Side-chain swaps in an antibody Fv modelled against RimO

The target is the N-terminal MTTase domain of RimO, the ribosomal protein uS12 methylthiotransferase, from Nitratidesulfovibrio vulgaris. All structures and binding changes described here are computed predictions, not measurements.

Target sequence: ISVYSISLGCPKNRVDTEHLLGSLGVAVQPVEHLSRADVVLINTCGFILPAVEESVRTIVETIDDLSGLRKRPLLAVAGCLVGRYGAKELASELPEVDVWLPNQDITAWPAMLAHALK

Starting Fv: VH: QVQLVQSGAEVKKPGASVKVSCKASGYTFRRYKIHWVRQAPGQGLEWMGLIRPSSRRTKYNEKFRGKATMTSDTSASTAYMELSSLRSDDTAVYYCARSQVYIPKLDYWGQGTTVTVSS VL: DIVMTQSPSTLSASVGDRVTITCKASQDIETWLAWYQQKPGKAPKLLISDATSLESGVPSRFSGSGSGTEFTLTISSLQPDDFATYFCQQADSFTPTFGQGTKLEIK

A model of the two together, with the target as the first chain:
């Protein structure tokens, strides 16, 4: 599967993204453009208000970019923003996001992503 | 420069309806919510509801459910609020204001539209 | 709904005074609070977000403080342009609510 990833905020998010991609194994192929992706992954930060604003802005801008594609990738959002608020509240505000990966259990991310892809 | 420009003042009789417009410029309209806020003469600010133009999803303060209808036209970068079955206590200034989708701080406001309901 | 209560309702002060306006939330809203200034016949203007963060172009004599349920807006040296009505607003829920306002009048 082809993955386009965006890591926001702190170095921990970059490490968590790398661990997720590594745990999916050789089946994952990083891509340079949204148009080539099966999955778009945004790893967010929600520790302080400027980080929340950046995270939400990035998600909304990505949703717009995906809406113009002939074959829309699956949009996954993970990280501190998801851990800050409940997944149901986030889903109700941003229904265009296909899967929310909570920060509380990073080890569950590969299974949750694989489930959403089926 | 972000700007919200509202339609002009309206004078209506009881029982009529009115549709207020809010034209946005200086930003990508579909990426932000538009809120509607009422201010009766000499009173404070009262949140009425919002619309998210990209999805056309709305959320209403229960006090205004059935009274107000919020719509948008993304191609015209314009939000609308229609008030039905007008009464004298609907006399107020009505503002539109912008927020991010997830953070309901109202960073830019329209100039307001005065609606006067009198016989 | 989260109820926001402001005090005082009206405040009389002179140019140069230090003034403080208080806002109290009915539940813990952390720092998710905004302050607005409204002059007669004009739309409200956002002054402060996240309880303490001044918006661009807002004079440094304005400051905000507080967290949880109690918040203050302070004007350190009142100027003629500052006579207005001030509102707090909770930004913790997706359905914002406003305080009833504090009218700051010239003495």
């Amino acid at each position: 599967i082809s993955v386009y990833s965006i890591s926001l905020g702190c170095p921990k998010n970059r490490v968590d993204t790398e661990h997720l991609l590594g745990s999916l194994g050789v089946a994952v192929q990083p891509v340079e453009h949204l148009s080539r992706a099966d999955v778009v992954l945004i790893n967010t930060c929600g520790f302080i208000l400027p980080a929340v604003e950046e995270s939400v802005r990035t998600i909304v801008e990505t949703i717009d970019d995906l809406s113009g594609l002939r074959k829309r990738p699956l949009l996954a959002v993970a990280g501190c923003l998801v851990g800050r608020y409940g997944a149901k509240e986030l889903a109700s505000e941003l229904p265009e996001v296909d899967v929310w990966l909570p920060n509380q259990d990073i080890t569950a991310w590969p299974a949750m992503l694989a489930h959403a892809l089926k | 420069q972000v700007q919200l420009v509202q339609s002009g003042a309206e004078v209506k009789k009881p029982g009529a309806s009115v549709k207020v417009s809010c034209k946005a410029s200086g930003y990508t309209f579909r990426r932000y919510k538009i809120h509607w806020v009422r201010q009766a003469p000499g009173q404070g600010l009262e949140w009425m509801g919002l619309i998210r133009p990209s999805s056309r999803r709305t959320k209403y303060n229960e006090k205004f459910r059935g009274k107000a209808t919020m719509t948008s036209d993304t191609s015209a970068s314009t939000a609308y609020m229609e008030l039905s079955s007008l009464r004298s206590d609907d006399t107020a200034v009505y503002y539109c204001a912008r927020s991010q989708v997830y953070i309901p701080k109202l960073d830019y406001w329209g100039q307001g539209t005065t609606v006067t309901v009198s016989s | 709904d989260i109820v926001m209560t402001q005090s005082p309702s009206t405040l009389s002060a002179s140019v140069g005074d230090r003034v403080t306006i208080t806002c109290k939330a009915s539940q813990d809203i952390e720092t998710w609070l905004a302050w607005y200034q409204q002059k007669p016949g004009k739309a409200p203007k956002l002054l402060i977000s996240d309880a303490t963060s001044l918006e661009s172009g807002v004079p440094s004599r304005f400051s905000g403080s507080g967290s949880g349920t109690e918040f203050t807006l302070t004007i350190s040296s009142l100027q003629p342009d500052d006579f207005a009505t001030y509102f707090c607003q909770q930004a913790d829920s997706f359905t914002p609510t406003f305080g009833q306002g504090t009218k700051l009048e010239i003495k």

Numbering is sequential along each chain. Antibody residues are marked heavy or light, and all others belong to the target.

The starting design sits on a largely helical surface where acidic residues surround a nonpolar patch. From CDR-H3, heavy Val101, Tyr102 and Ile103 cover the patch, which includes Leu49, Val52, Val56, Val60, Leu90 and Leu94. Salt bridges lie around it: heavy Arg30 and Arg31 with Asp64, heavy Arg31 with Glu61, heavy Lys33 with Glu93, heavy Arg52 with Glu96, and heavy Lys105 with Glu53. Light Trp32 and Asp50 rest against Leu49, light Glu30 pairs with Arg84, and light Phe94 meets Glu93. This Fv is the first working design, the best so far against which a mutant is judged.

1. Heavy p.Arg30Ser: predicted binding deteriorates versus the working design. The CDR-H1 arginine lies against Asp64 and forms a salt bridge with it, whereas the serine cannot be placed reliably. Losing the charge pair is the likely cost, and the arginine stays.

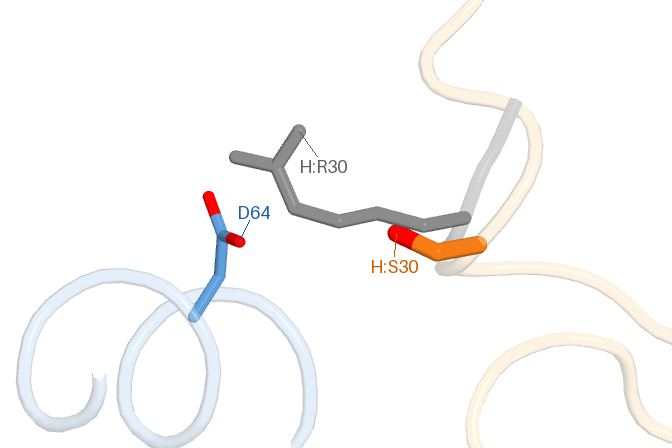
Heavy p.Arg30Ser beside target Asp64, with the old side chain gray, the new one orange and target residues blue. The close-ups each come from a single predicted structure, whose polar contacts are dashed; only those that persist from model to model count as bonds in the text.

2. The heavy p.Gln100Ile mutant looks, in prediction, like a better binder than the working design. Both side chains lean on Glu53 from CDR-H3, but the backbone of heavy Tyr102 gains a hydrogen bond to Glu93. The benefit may therefore come from how the loop settles. The swap is carried forward.

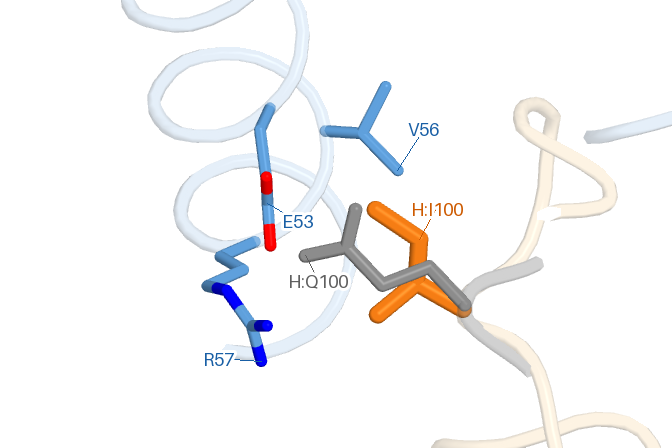
Heavy p.Gln100Ile with target Glu53, Val56 and Arg57.

3. Together, heavy p.Ile100Gln, p.Val101Ser and p.Tyr102Ile seem to help predicted binding. The restored glutamine hydrogen-bonds to the Glu53 backbone, while the serine only grazes Val60 and Leu94, which valine covered. The isoleucine keeps Val56, Tyr85, Leu90 and Glu93, trading Val52 and Leu81 for Leu94. Elsewhere, heavy Ser54 gains a hydrogen bond to Glu96 and heavy Arg52 loses one to the Glu93 backbone. No single swap can be credited, and all three are kept.

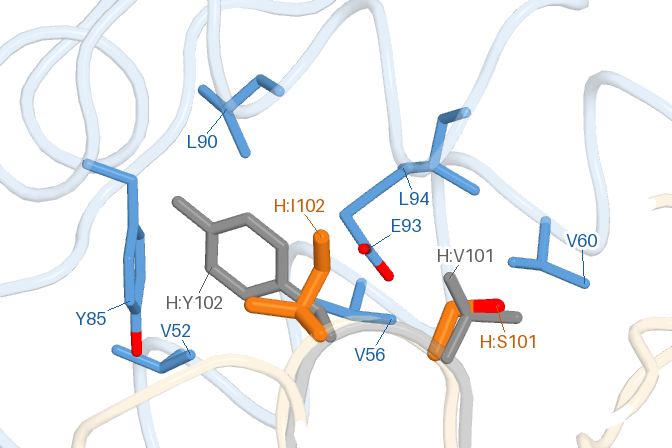
Heavy p.Tyr102Ile and p.Val101Ser among target Val56, Val60, Tyr85, Leu90 and Leu94.

4. With light p.Phe94Leu, predicted binding deteriorates sharply relative to the working design. Either CDR-L3 side chain touches Tyr85, Glu89 and Glu93, while heavy Lys59 shifts its salt bridge from Glu93 to Glu89. These modest changes do not explain so large a loss. The phenylalanine is retained.

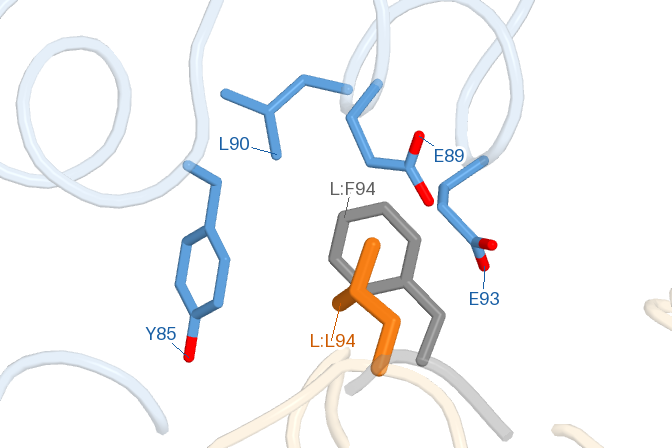
Light p.Phe94Leu with target Tyr85, Glu89, Leu90 and Glu93.

5. The computed outcome of heavy p.Ser101Tyr for engagement of the target is an improvement. Where serine hardly reaches the surface, the ring lies against Val60 and Leu94, plausibly shielding them from water. The backbone of heavy Ile102 gains a hydrogen bond to Glu93. Heavy Arg52 leaves Glu96 for Glu93 and the Ser92 backbone, and heavy Lys59 loses its bridge to Glu93. The tyrosine joins the working design.

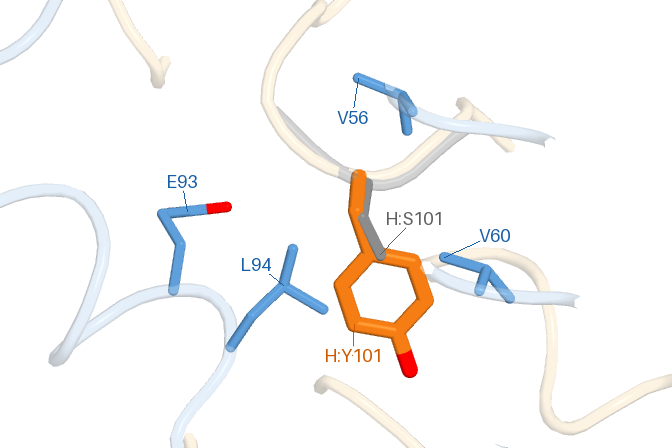
Heavy p.Ser101Tyr with target Val56, Val60, Glu93 and Leu94.

6. Heavy p.Tyr101Ser with light p.Asp50Tyr: modelled binding deteriorates greatly versus the working design. The new CDR-L2 tyrosine keeps the Leu49 contact and hydrogen-bonds to Glu53, but the serine largely uncovers Val60 and Leu94, and heavy Arg31 loses its bridge to Glu61. The previous mutant suggests that the serine accounts for part of the loss; the light swap's share is unknown. Neither is kept.

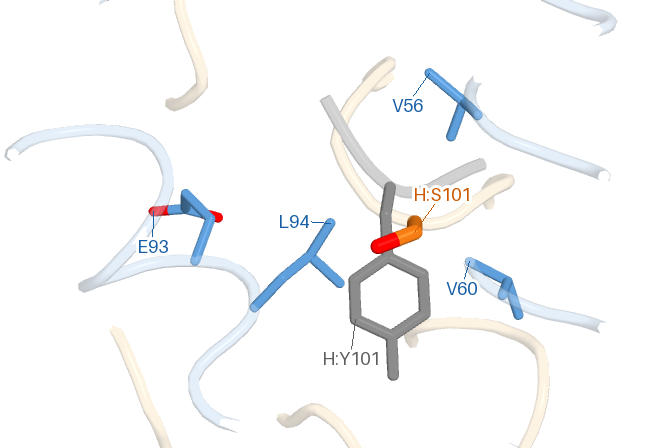
Heavy p.Tyr101Ser with target Val56, Val60, Glu93 and Leu94.

7. The mutant combining heavy p.Tyr101Arg with light p.Asp50Pro and p.Phe94Val is predicted to bind neither better nor worse than the working design. The arginine gives up Val60 but keeps Leu94, adding a salt bridge to Glu96 and a hydrogen bond to the Glu93 backbone. The proline still meets Leu49, while the valine no longer reaches Tyr85. Polar gains may offset lost packing, and the working design stands.

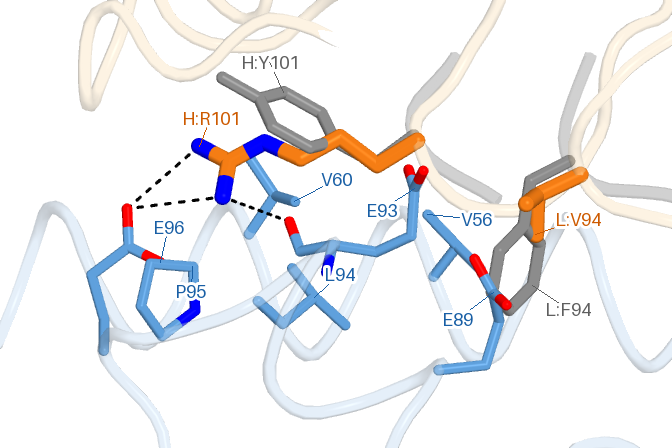
Heavy p.Tyr101Arg and light p.Phe94Val with target Val60, Glu89, Glu93, Leu94 and Glu96.

8. Heavy p.Ile102Leu seems not to matter for predicted binding. Leucine keeps all of isoleucine's neighbors and adds Leu81, although the backbone hydrogen bond to Glu93 disappears and heavy Arg52 turns back to Glu96. This nonpolar site apparently accepts either branching pattern. The swap is not adopted.

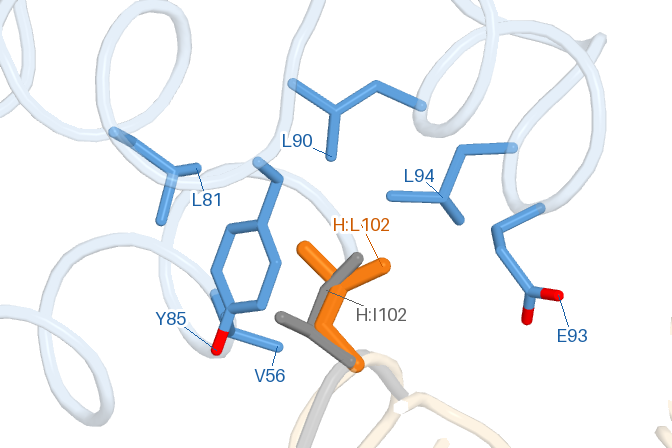
Heavy p.Ile102Leu among target Val56, Leu81, Tyr85, Leu90 and Leu94.

9. With light p.Asp50Ile, computed binding deteriorates relative to the working design. Both residues contact Leu49, so the more hydrophobic one finds no new partner, and heavy Gln100 loses its hydrogen bond to the Glu53 backbone. The cost may be indirect, through a disturbance of CDR-H3. The aspartate stays.

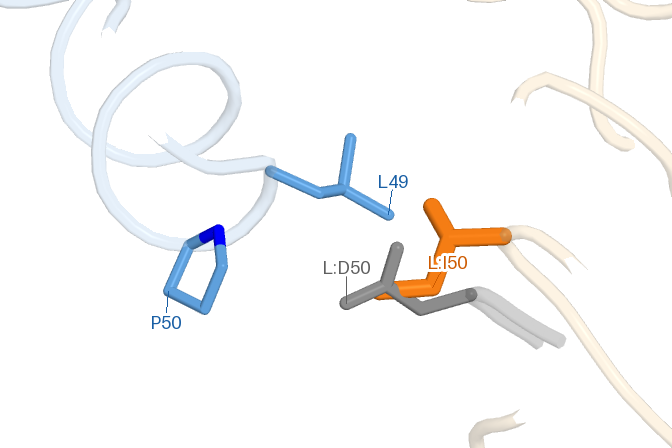
Light p.Asp50Ile beside target Leu49 and Pro50.

10. The predicted outcome of heavy p.Ile103Asp for engagement of the target is a large loss. Isoleucine nestles against Leu49, Val52 and Glu53, whereas the aspartate's position is uncertain. A carboxylate here would probably shed water to face nonpolar groups while being repelled by Glu53. The swap is dropped.

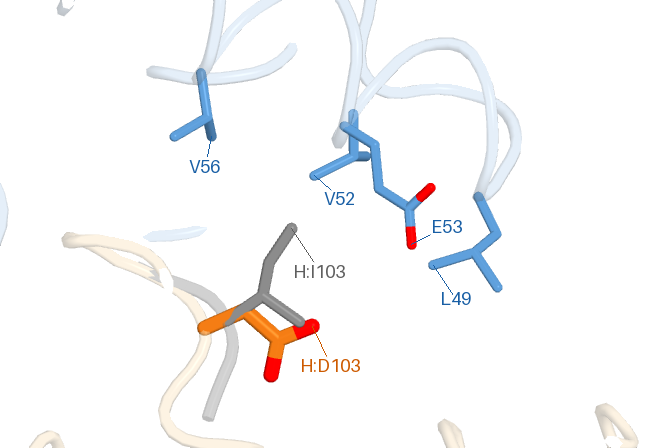
Heavy p.Ile103Asp with target Leu49, Val52, Glu53 and Val56.

11. Heavy p.Ser54Asn with light p.Phe94Leu: predicted binding improves over the working design. In CDR-H2, serine only brushes Glu96, while the longer asparagine lies against it and forms a hydrogen bond. The leucine keeps phenylalanine's partners. Heavy Arg57 gains a hydrogen bond to the Ala91 backbone, and heavy Arg31 loses its bridge to Glu61. Since the leucine alone fares badly in mutant 4, the asparagine may be responsible, but it is untested alone and the background has since changed. Both are carried forward.

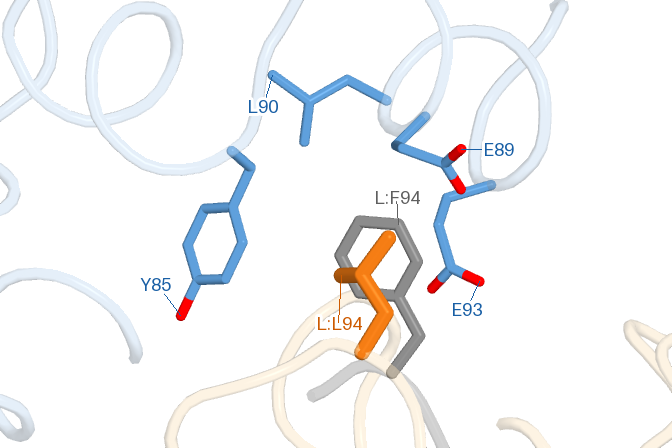
Light p.Phe94Leu against target Tyr85, Glu89, Leu90 and Glu93.

12. The heavy p.Arg57Thr mutant looks, as modelled, like neither a better nor a worse binder than the working design. The CDR-H2 arginine bonds to the Ala91 backbone and rests on Pro95; threonine merely skims Ser92. Those contacts thus appear dispensable, though the arginine remains.

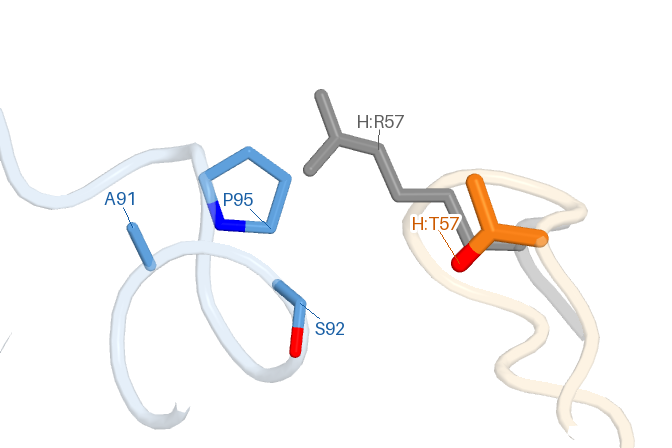
Heavy p.Arg57Thr near target Ala91, Ser92 and Pro95.

13. Heavy p.Arg31Lys seems to make little difference to computed binding. Lysine preserves this CDR-H1 position's contact with Val60 and its salt bridge to Asp64, and it also pairs with Glu61. Either long cationic side chain appears to suit these acids. The working design is unchanged.

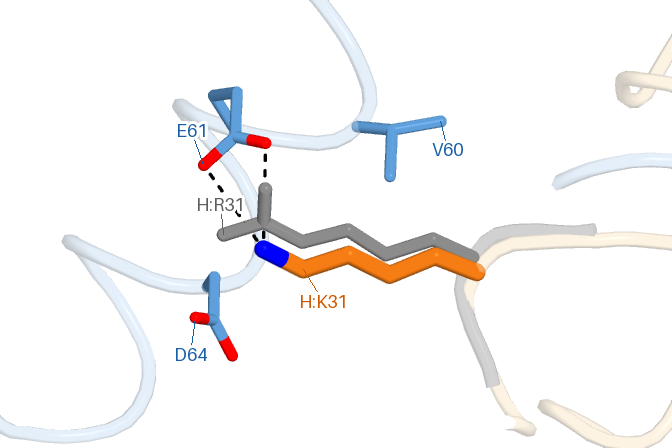
Heavy p.Arg31Lys with target Val60, Glu61 and Asp64.

14. With heavy p.Ile102Tyr plus light p.Ala91Val and p.Asp92Gln, predicted binding improves relative to the working design. The tyrosine occupies the same nonpolar site, trading Leu81 for Leu94 and adding a hydrogen bond to the Leu90 backbone. In CDR-L3, the valine just reaches Leu49 where alanine grazed Tyr85, and the glutamine forfeits a salt bridge to Arg84. Heavy Arg31 regains its bridge to Glu61, and heavy Tyr101 its contact with Val60. The swaps' contributions cannot be separated, and all three are kept.

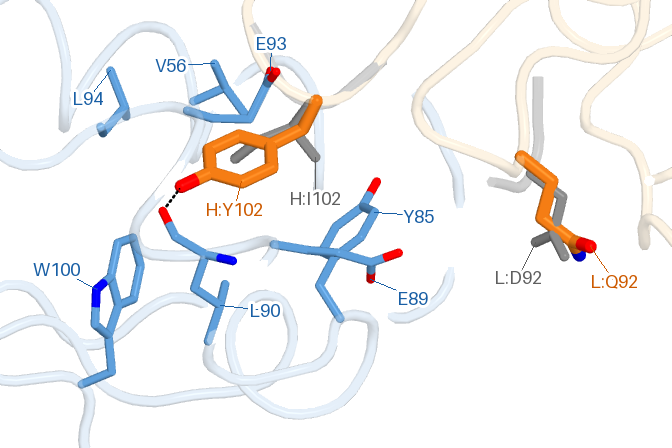
Heavy p.Ile102Tyr and light p.Asp92Gln with target Val56, Tyr85, Leu90, Glu93 and Leu94.

15. The modelled outcome of heavy p.Tyr102Phe for engagement of the target is essentially no change. Removing the hydroxyl removes the bond to the Leu90 backbone, but the ring adds contacts with Leu81 and Trp100. Filling the site seems to matter more than that hydrogen bond. The tyrosine stays.

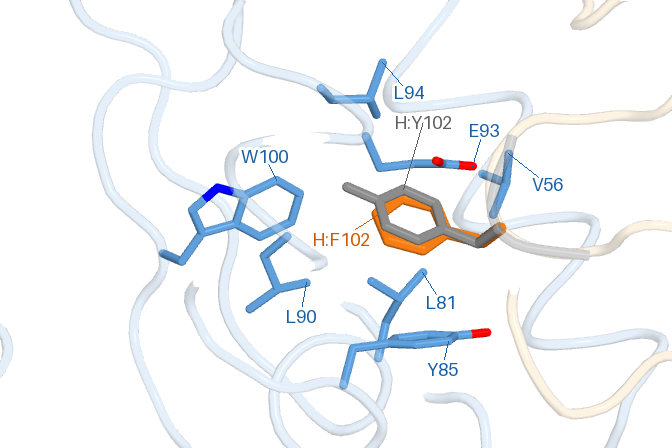
Heavy p.Tyr102Phe among target Val56, Leu81, Tyr85, Leu90 and Trp100.

16. Heavy p.Lys33Arg, p.Arg52Asn and p.Tyr101Ile: predicted binding deteriorates severely versus the working design. The new CDR-H1 arginine keeps lysine's salt bridge to Glu93 but not its close packing. The CDR-H2 asparagine replaces another bridge to Glu93 with hydrogen bonds and lets go of Ser92. The isoleucine retains Leu94 but loses Val60 and Glu93. Poorer charge pairing and thinner coverage may both contribute, and none of the swaps is kept.

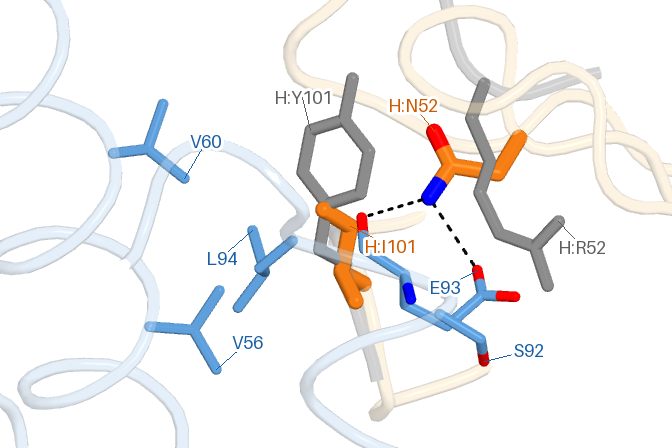
Heavy p.Tyr101Ile and p.Arg52Asn with target Val56, Val60, Ser92, Glu93 and Leu94.

The best design of the series is mutant 14, which has a confidently modelled interface and is predicted to bind far better than the start. Its net changes are heavy p.Ser54Asn and p.Val101Tyr, and light p.Ala91Val, p.Asp92Gln and p.Phe94Leu.

Final Fv: VH: QVQLVQSGAEVKKPGASVKVSCKASGYTFRRYKIHWVRQAPGQGLEWMGLIRPNSRRTKYNEKFRGKATMTSDTSASTAYMELSSLRSDDTAVYYCARSQYYIPKLDYWGQGTTVTVSS VL: DIVMTQSPSTLSASVGDRVTITCKASQDIETWLAWYQQKPGKAPKLLISDATSLESGVPSRFSGSGSGTEFTLTISSLQPDDFATYFCQQVQSLTPTFGQGTKLEIK

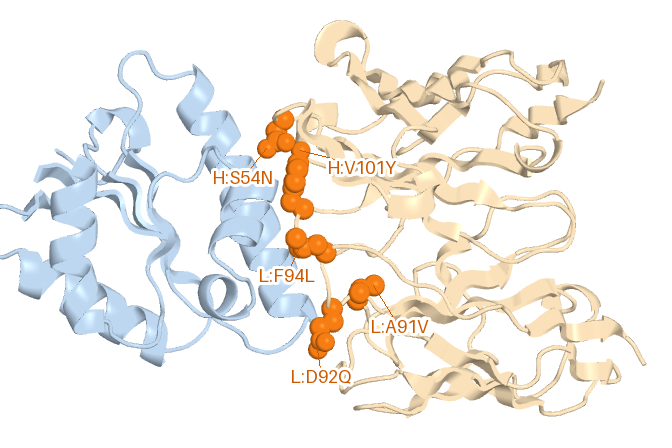
The whole final complex, with the target pale blue, the binder pale orange and side chains that differ from the start as orange spheres.

The predictions favor a CDR-H3 that covers the target's nonpolar patch. Heavy position 101 does well with tyrosine across Val60 and Leu94, though arginine is tolerated in one combination. Heavy 102 suits a bulky hydrophobic side chain, aliphatic or aromatic, and heavy 103 favors isoleucine over an acid beside Leu49 and Val52.

Around the patch, they favor cations and hydrogen-bond donors facing the target's acids: arginine at heavy 30, and arginine or lysine at heavy 31. The best design also sets heavy Lys33 and Arg52 against Glu93, heavy Asn54 against Glu96 and heavy Lys105 against Glu53, though none of these is tested alone. The predictions disfavor serine at heavy 30, isoleucine at light 50, and thinning the contacts at heavy 33, 52 and 101 together. Leucine at light 94 calls for caution, since it costs a great deal as a lone swap yet belongs to the best combination.